Client: The target is a SpoIIAA-like protein from Pontibacter, possibly one domain of it. Its sequence is: MVLHDNIIRLDYNPATDILETSMPDVTHFMLPEVKVCLDVIVTNIRNYDIKKLLLDASNSVIEMEEDDEAYKAIAMKFGMDLMGTRLKRIARVESTNARREAKSAEVRQQANLPMEFRNFSSRDEAMSWLLEMQVA

The starting minibinder has 63 residues: MTYKEIKKMSKEEKIERIKSFKKKSLKNIEANRDKILDPEEYKREMREAKDFYERLIEYYEKN

Where does it sit?

Consultant: Its three helices face a target helix bearing Pro32, Glu33 and Val36, the preceding loop with His28 and Met30, and the stretch around Asn6 and Ile7. The site mixes nonpolar and acidic side chains. All structures and binding effects here are computed rather than measured.

Client: What happens with leucine in place of Tyr59 and asparagine in place of Tyr60?

Consultant: The pair is disfavored by the calculation. Both tyrosines, on the binder's third helix, rest against target Pro32, and Tyr60 hydrogen bonds to target Glu33. The variant cannot be placed reliably, so its contacts are unknown, and either substitution could be responsible.

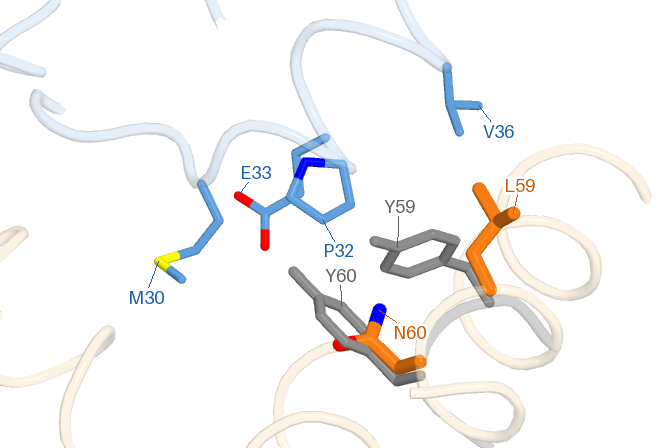
Leu59 and Asn60 are overlaid on the earlier pose near target Pro32 and Glu33, with old side chains gray, new ones orange and target residues blue. The close-ups each come from a single predicted structure, whose polar contacts are dashed; the text goes by what most predictions agree on, which may be fewer bonds.

Client: And glutamine in place of Arg55?

Consultant: That is predicted to be harmful. This third-helix arginine forms a salt bridge with target Asp39. Glutamine is shorter and neutral, and either difference may explain why no dependable binding mode emerges.

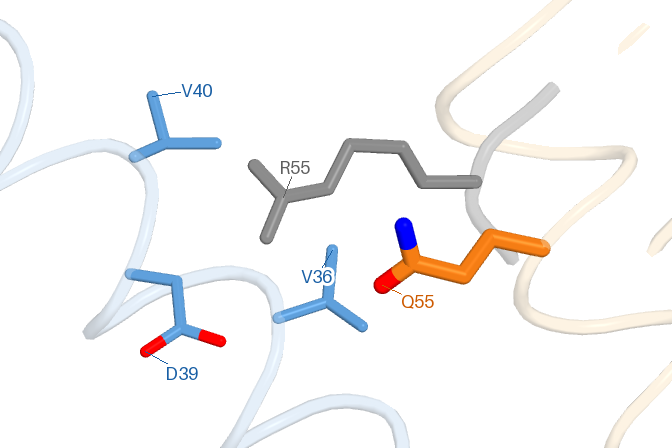
Glutamine in place of Arg55 is shown beside target Val36, Asp39 and Val40.

Client: What about phenylalanine in place of Ile6?

Consultant: The calculation strongly disfavors it. Ile6, on the first helix, lies against target Met30. The variant's position is uncertain, perhaps because a large, rigid ring fits poorly against that loop.

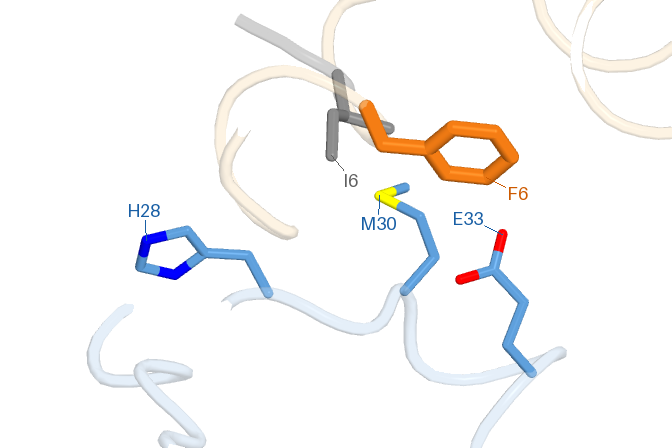
Phenylalanine in place of Ile6 is overlaid on the earlier pose near target His28 and Met30.

Client: Isoleucine in place of both Tyr3 and Arg17?

Consultant: Together they are predicted to be very harmful. First-helix Tyr3 contacts target His28 and Met30, while second-helix Arg17 pairs with target Glu33. Isoleucine offers neither a ring nor a charge, and no convincing complex results. The starting design remains the current lead.

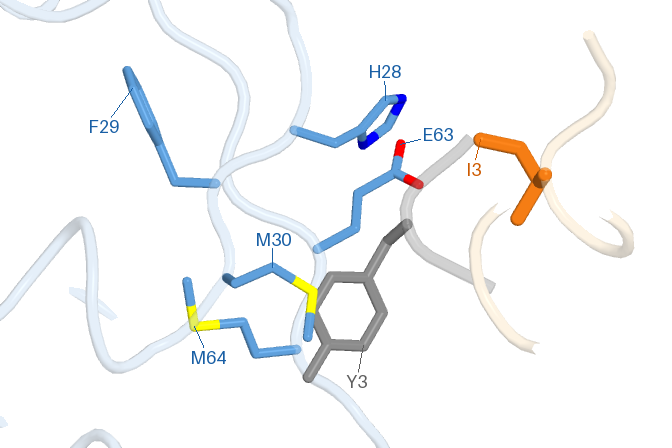
Isoleucine in place of Tyr3 is overlaid on the earlier pose near target His28, Phe29 and Met30.

Client: How does lysine in place of Ser25 fare?

Consultant: It is strongly favored by the calculation and becomes the current lead. Serine, on the second helix, has no lasting contact with the target. Lysine reaches target Asp5, forming a salt bridge and a hydrogen bond to its backbone, so length and positive charge probably supply a new anchor. Elsewhere, binder Tyr3 gains a backbone hydrogen bond with target Thr27, and binder Phe52 meets target Asn6.

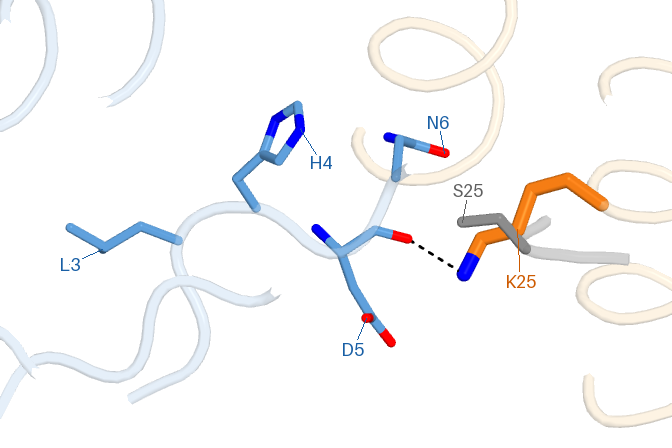
Lysine in place of Ser25 appears beside target His4, Asp5 and Asn6.

Client: Suppose we put leucine in place of Phe21 and aspartate in place of Lys25?

Consultant: That variant is heavily disfavored. Binder position 21 shifts from target Phe29 to Asn6. Asp25 hydrogen bonds to target His4 but gives up the links to target Asp5, whose charge may repel it. Although binder Glu41 and Arg44 gain contacts, others vanish, including binder Lys7's salt bridge to target Asp67.

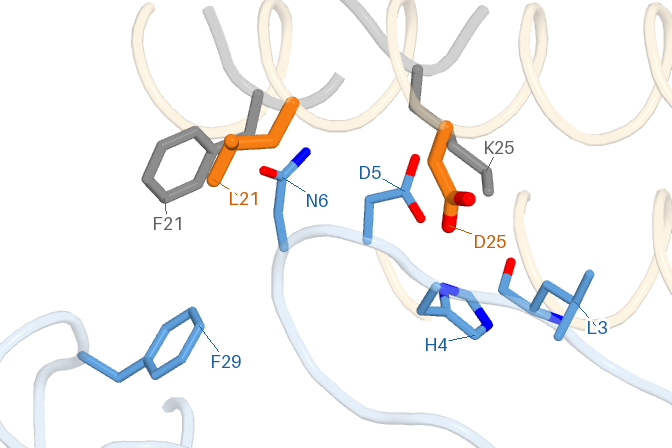
The substitutions to Leu21 and Asp25 are drawn with target His4, Asp5, Asn6 and Phe29.

Client: What about tyrosine in place of Lys7 with glutamine in place of Phe52?

Consultant: The predicted harm is large. In the current lead, first-helix Lys7 touches target Met30 and pairs with target Glu66 and Asp67. Third-helix Phe52 nestles among target His4, Asn6, Ile7, Val36, Cys37 and Val40. The variant has no trustworthy placement from which to read new contacts.

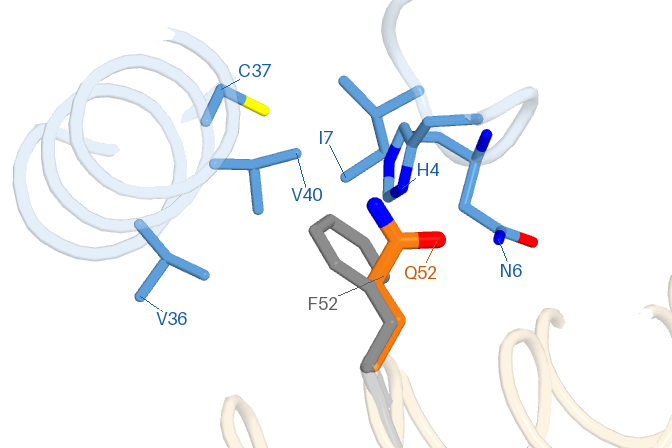
Glutamine in place of Phe52 is overlaid on the earlier pose among target Ile7, Val36, Cys37 and Val40.

Client: And glutamine in place of Phe52 alone?

Consultant: It is strongly disfavored too, so this substitution suffices to leave the binding mode unresolved. A polar amide is probably a poor replacement for a ring in that largely nonpolar pocket.

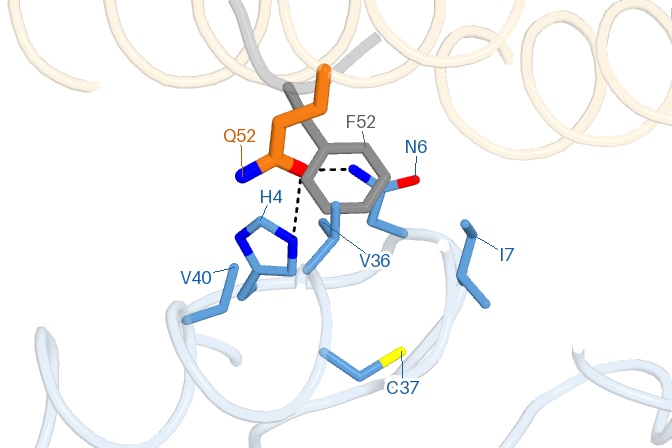
Glutamine in place of Phe52 is shown with target Ile7, Val36, Cys37 and Val40.

Client: Phenylalanine in place of Ala49, with leucine in place of Phe52?

Consultant: This is predicted to be very harmful. Ala49, one helical turn from Phe52, only grazes target Asn6. The variant finds no clear seat. Leucine may underfill the pocket, or the new ring may crowd its edge.

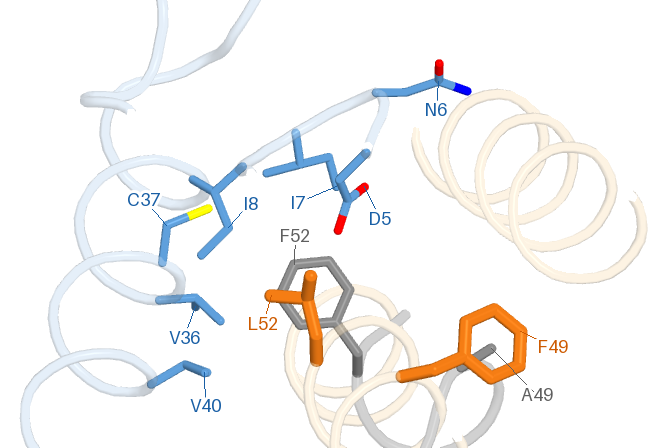
The substitutions to Phe49 and Leu52 appear near target Asn6, Ile7 and Val36.

Client: What of leucine in place of Lys25 and tyrosine in place of Phe52?

Consultant: The calculation disfavors them by a wide margin, leaving the complex uncertain. Leucine cannot reproduce lysine's polar bonds to target Asp5, and tyrosine would bring a hydroxyl into the pocket. Either could account for the result.

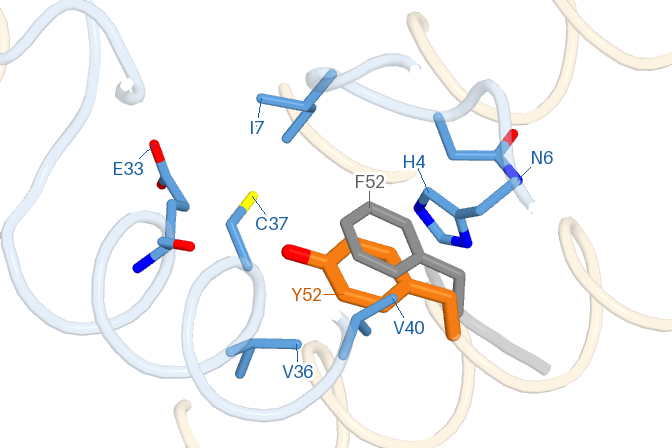
Tyrosine in place of Phe52 is overlaid on the earlier pose near target Ile7, Glu33 and Cys37.

Client: Lysine in place of Met1, with valine in place of Leu56?

Consultant: The pair is predicted to be helpful, and both join the current lead. At the binder's tip, methionine brushes target Thr27 and His28, and lysine only His28. On the third helix, valine keeps leucine's contacts with target Glu33 and Val36, while binder Tyr59 now touches target Lys35. A smaller side chain may let the helix settle better, but the contacts barely explain the gain, and neither substitution can take sole credit.

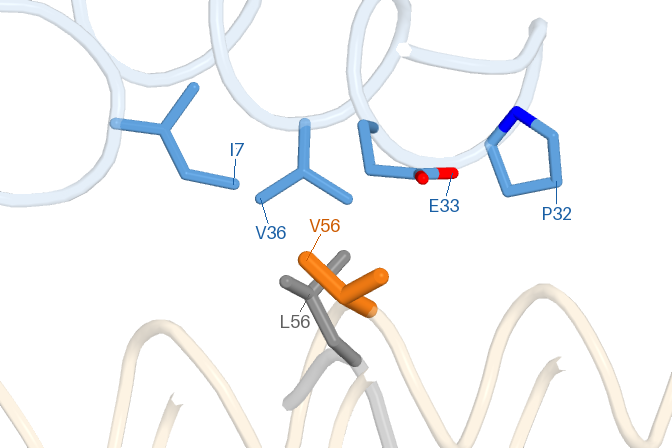
Valine in place of Leu56 is shown with target Pro32, Glu33 and Val36.

Client: How about threonine in place of Lys25?

Consultant: It is sharply disfavored, and the binder's placement becomes doubtful. Short and neutral like the original serine, threonine probably cannot reach target Asp5 as lysine does.

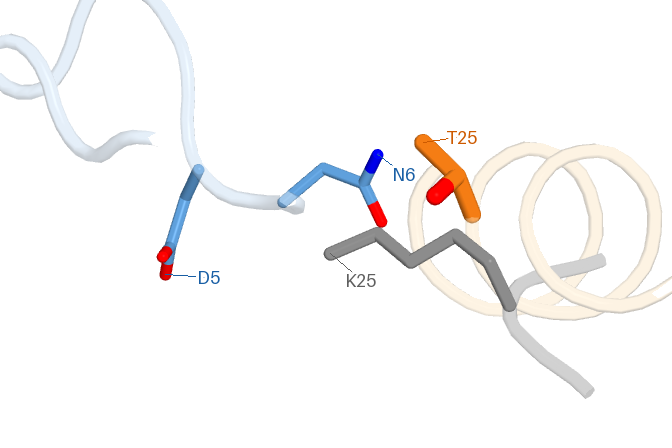
Threonine in place of Lys25 appears beside target Asp5 and Asn6.

Client: And asparagine in place of Thr2?

Consultant: That is predicted to be harmless, with no real gain. Either residue in the binder's opening loop merely skims target His28, so little seems at stake. The current lead keeps threonine.

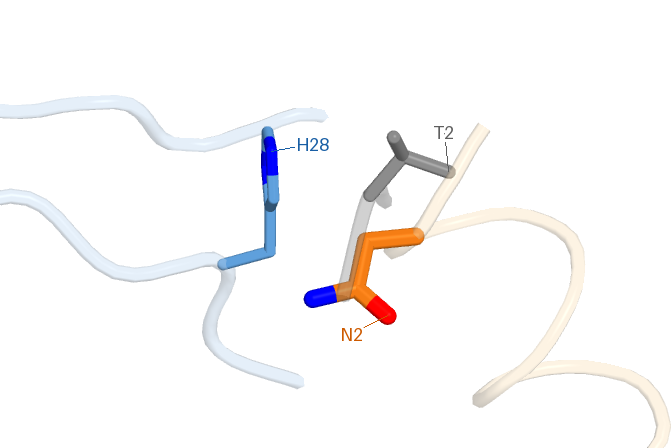
Asparagine in place of Thr2 is drawn with target His28.

Client: What about phenylalanine in place of both Tyr53 and Val56?

Consultant: The calculation strongly disfavors this variant and gives it no reliable orientation. Third-helix Tyr53 lies against target Asn6 and Ile7, and Val56 against target Glu33 and Val36. Extra bulk at 56 may push the helices apart, though the lost hydroxyl at 53 could also matter.

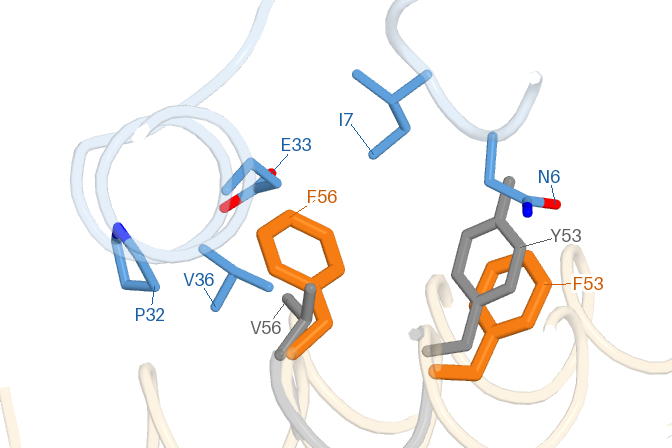
The substitutions to Phe53 and Phe56 are overlaid on the earlier pose near target Asn6, Ile7, Glu33 and Val36.

Client: Glutamate in place of Arg17, with tryptophan in place of Phe21?

Consultant: They are predicted to be very harmful. In the current lead, Arg17 pairs with target Glu33 and hydrogen bonds to the backbone of target His28, while Phe21 hardly reaches target Thr27. New contacts cannot be assigned, but repulsion between glutamates and crowding by tryptophan are both plausible.

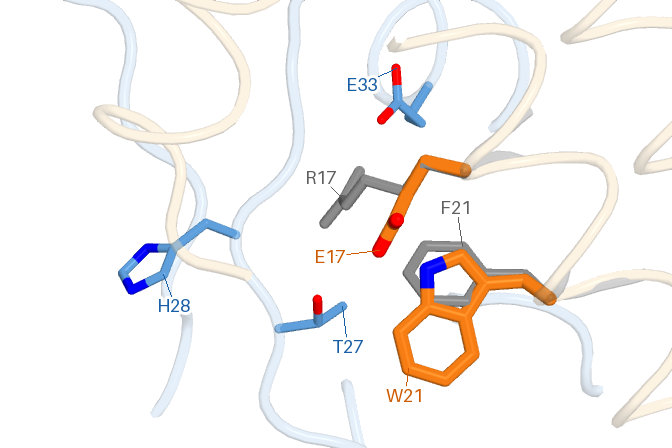
The substitutions to Glu17 and Trp21 are overlaid on the earlier pose near target Thr27, His28 and Glu33.

Client: Suppose we have tryptophan in place of Phe52 and methionine in place of Arg55?

Consultant: That combination is heavily disfavored, with no well-defined complex. Tryptophan may be too large for phenylalanine's pocket. Arg55 now leans on target Val36, and methionine keeps much of its length but loses its charged tip.

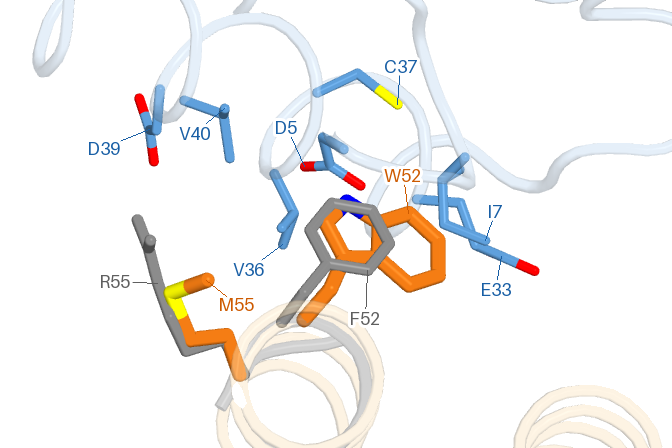
The substitutions to Trp52 and Met55 appear with target Ile7, Val36, Asp39 and Val40.

Client: Valine in place of Arg55 and leucine in place of Tyr60?

Consultant: Substantial harm is predicted. Arg55 covers target Val36, while Tyr60 contacts target Pro32 and hydrogen bonds to target Glu33, a bond leucine's side chain cannot make. Where the variant would sit is unclear.

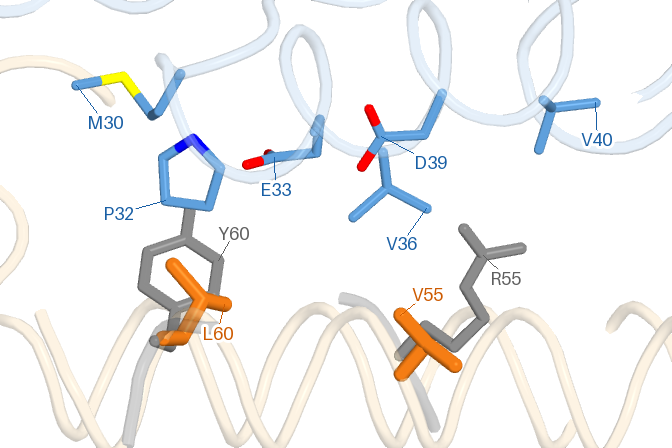
The substitutions to Val55 and Leu60 are overlaid on the earlier pose near target Pro32, Glu33 and Val36.

Client: And valine in place of Arg55 by itself?

Consultant: Even with Tyr60 intact, it is strongly disfavored and cannot be positioned with confidence. Taken with the glutamine result, this suggests that arginine's long reach across target Val36, its charge near target Asp39, or both are useful.

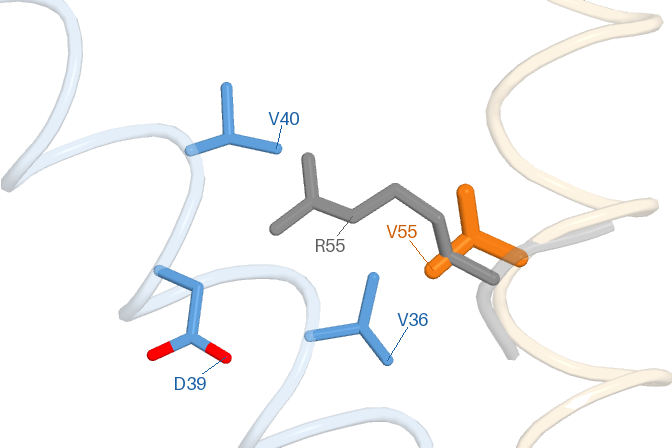
Valine in place of Arg55 is shown beside target Val36, Asp39 and Val40.

Client: What about asparagine in place of Glu48 and glutamate in place of Tyr59?

Consultant: The calculation favors this variant, making it the current lead. Third-helix position 48 only brushes target Leu3 and Asn6, before and after. Glu59 keeps tyrosine's contacts with target Pro32 and Lys35, reaches target Val36, and adds a salt bridge to that lysine. The charge pairing is a plausible cause, though neither substitution appears alone.

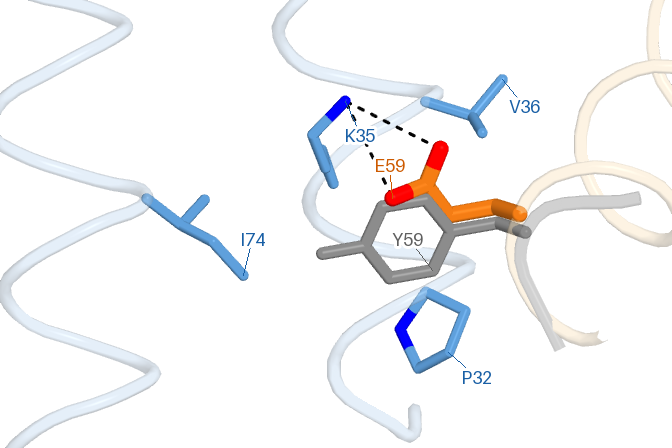
Glutamate in place of Tyr59 is drawn with target Pro32, Lys35 and Val36.

Client: Which design is best overall?

Consultant: That one, which the calculation favors far above the start. It carries lysine in place of Met1 and Ser25, asparagine in place of Glu48, valine in place of Leu56 and glutamate in place of Tyr59. Its sequence is: KTYKEIKKMSKEEKIERIKSFKKKKLKNIEANRDKILDPEEYKREMRNAKDFYERVIEEYEKN

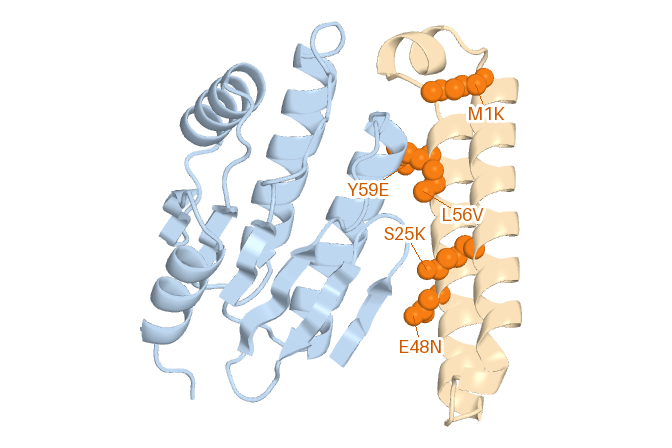
The final complex shows the target in pale blue and the binder in pale orange, with side chains that differ from the start as orange spheres.

Client: So what does this target want from a binder?

Consultant: The predictions favor a nonpolar center surrounded by complementary charges. The center is binder Phe52, set against target Ile7, Val36, Cys37 and Val40 and flanked by binder Tyr53 and a compact aliphatic residue at 56. Binder Tyr3 and Ile6 cover target Met30, and binder Tyr60 offers a ring to target Pro32 and a hydrogen bond to target Glu33.

Around these, the favored designs have long, positive side chains: Arg17 toward target Glu33, Arg55 across target Val36, and Lys25 toward target Asp5, although the final model retains only that lysine's hydrogen bond to the backbone. Where the target turns positive, at Lys35, glutamate at binder position 59 appears to suit it.

The clearest things to avoid, each disfavored alone, are glutamine at 52, threonine at 25, glutamine or valine at 55, and phenylalanine at 6. Paired substitutions also argue, less directly, against resizing Phe52, adding bulk at 56, replacing Tyr60, or putting a negative charge at 17 or 25.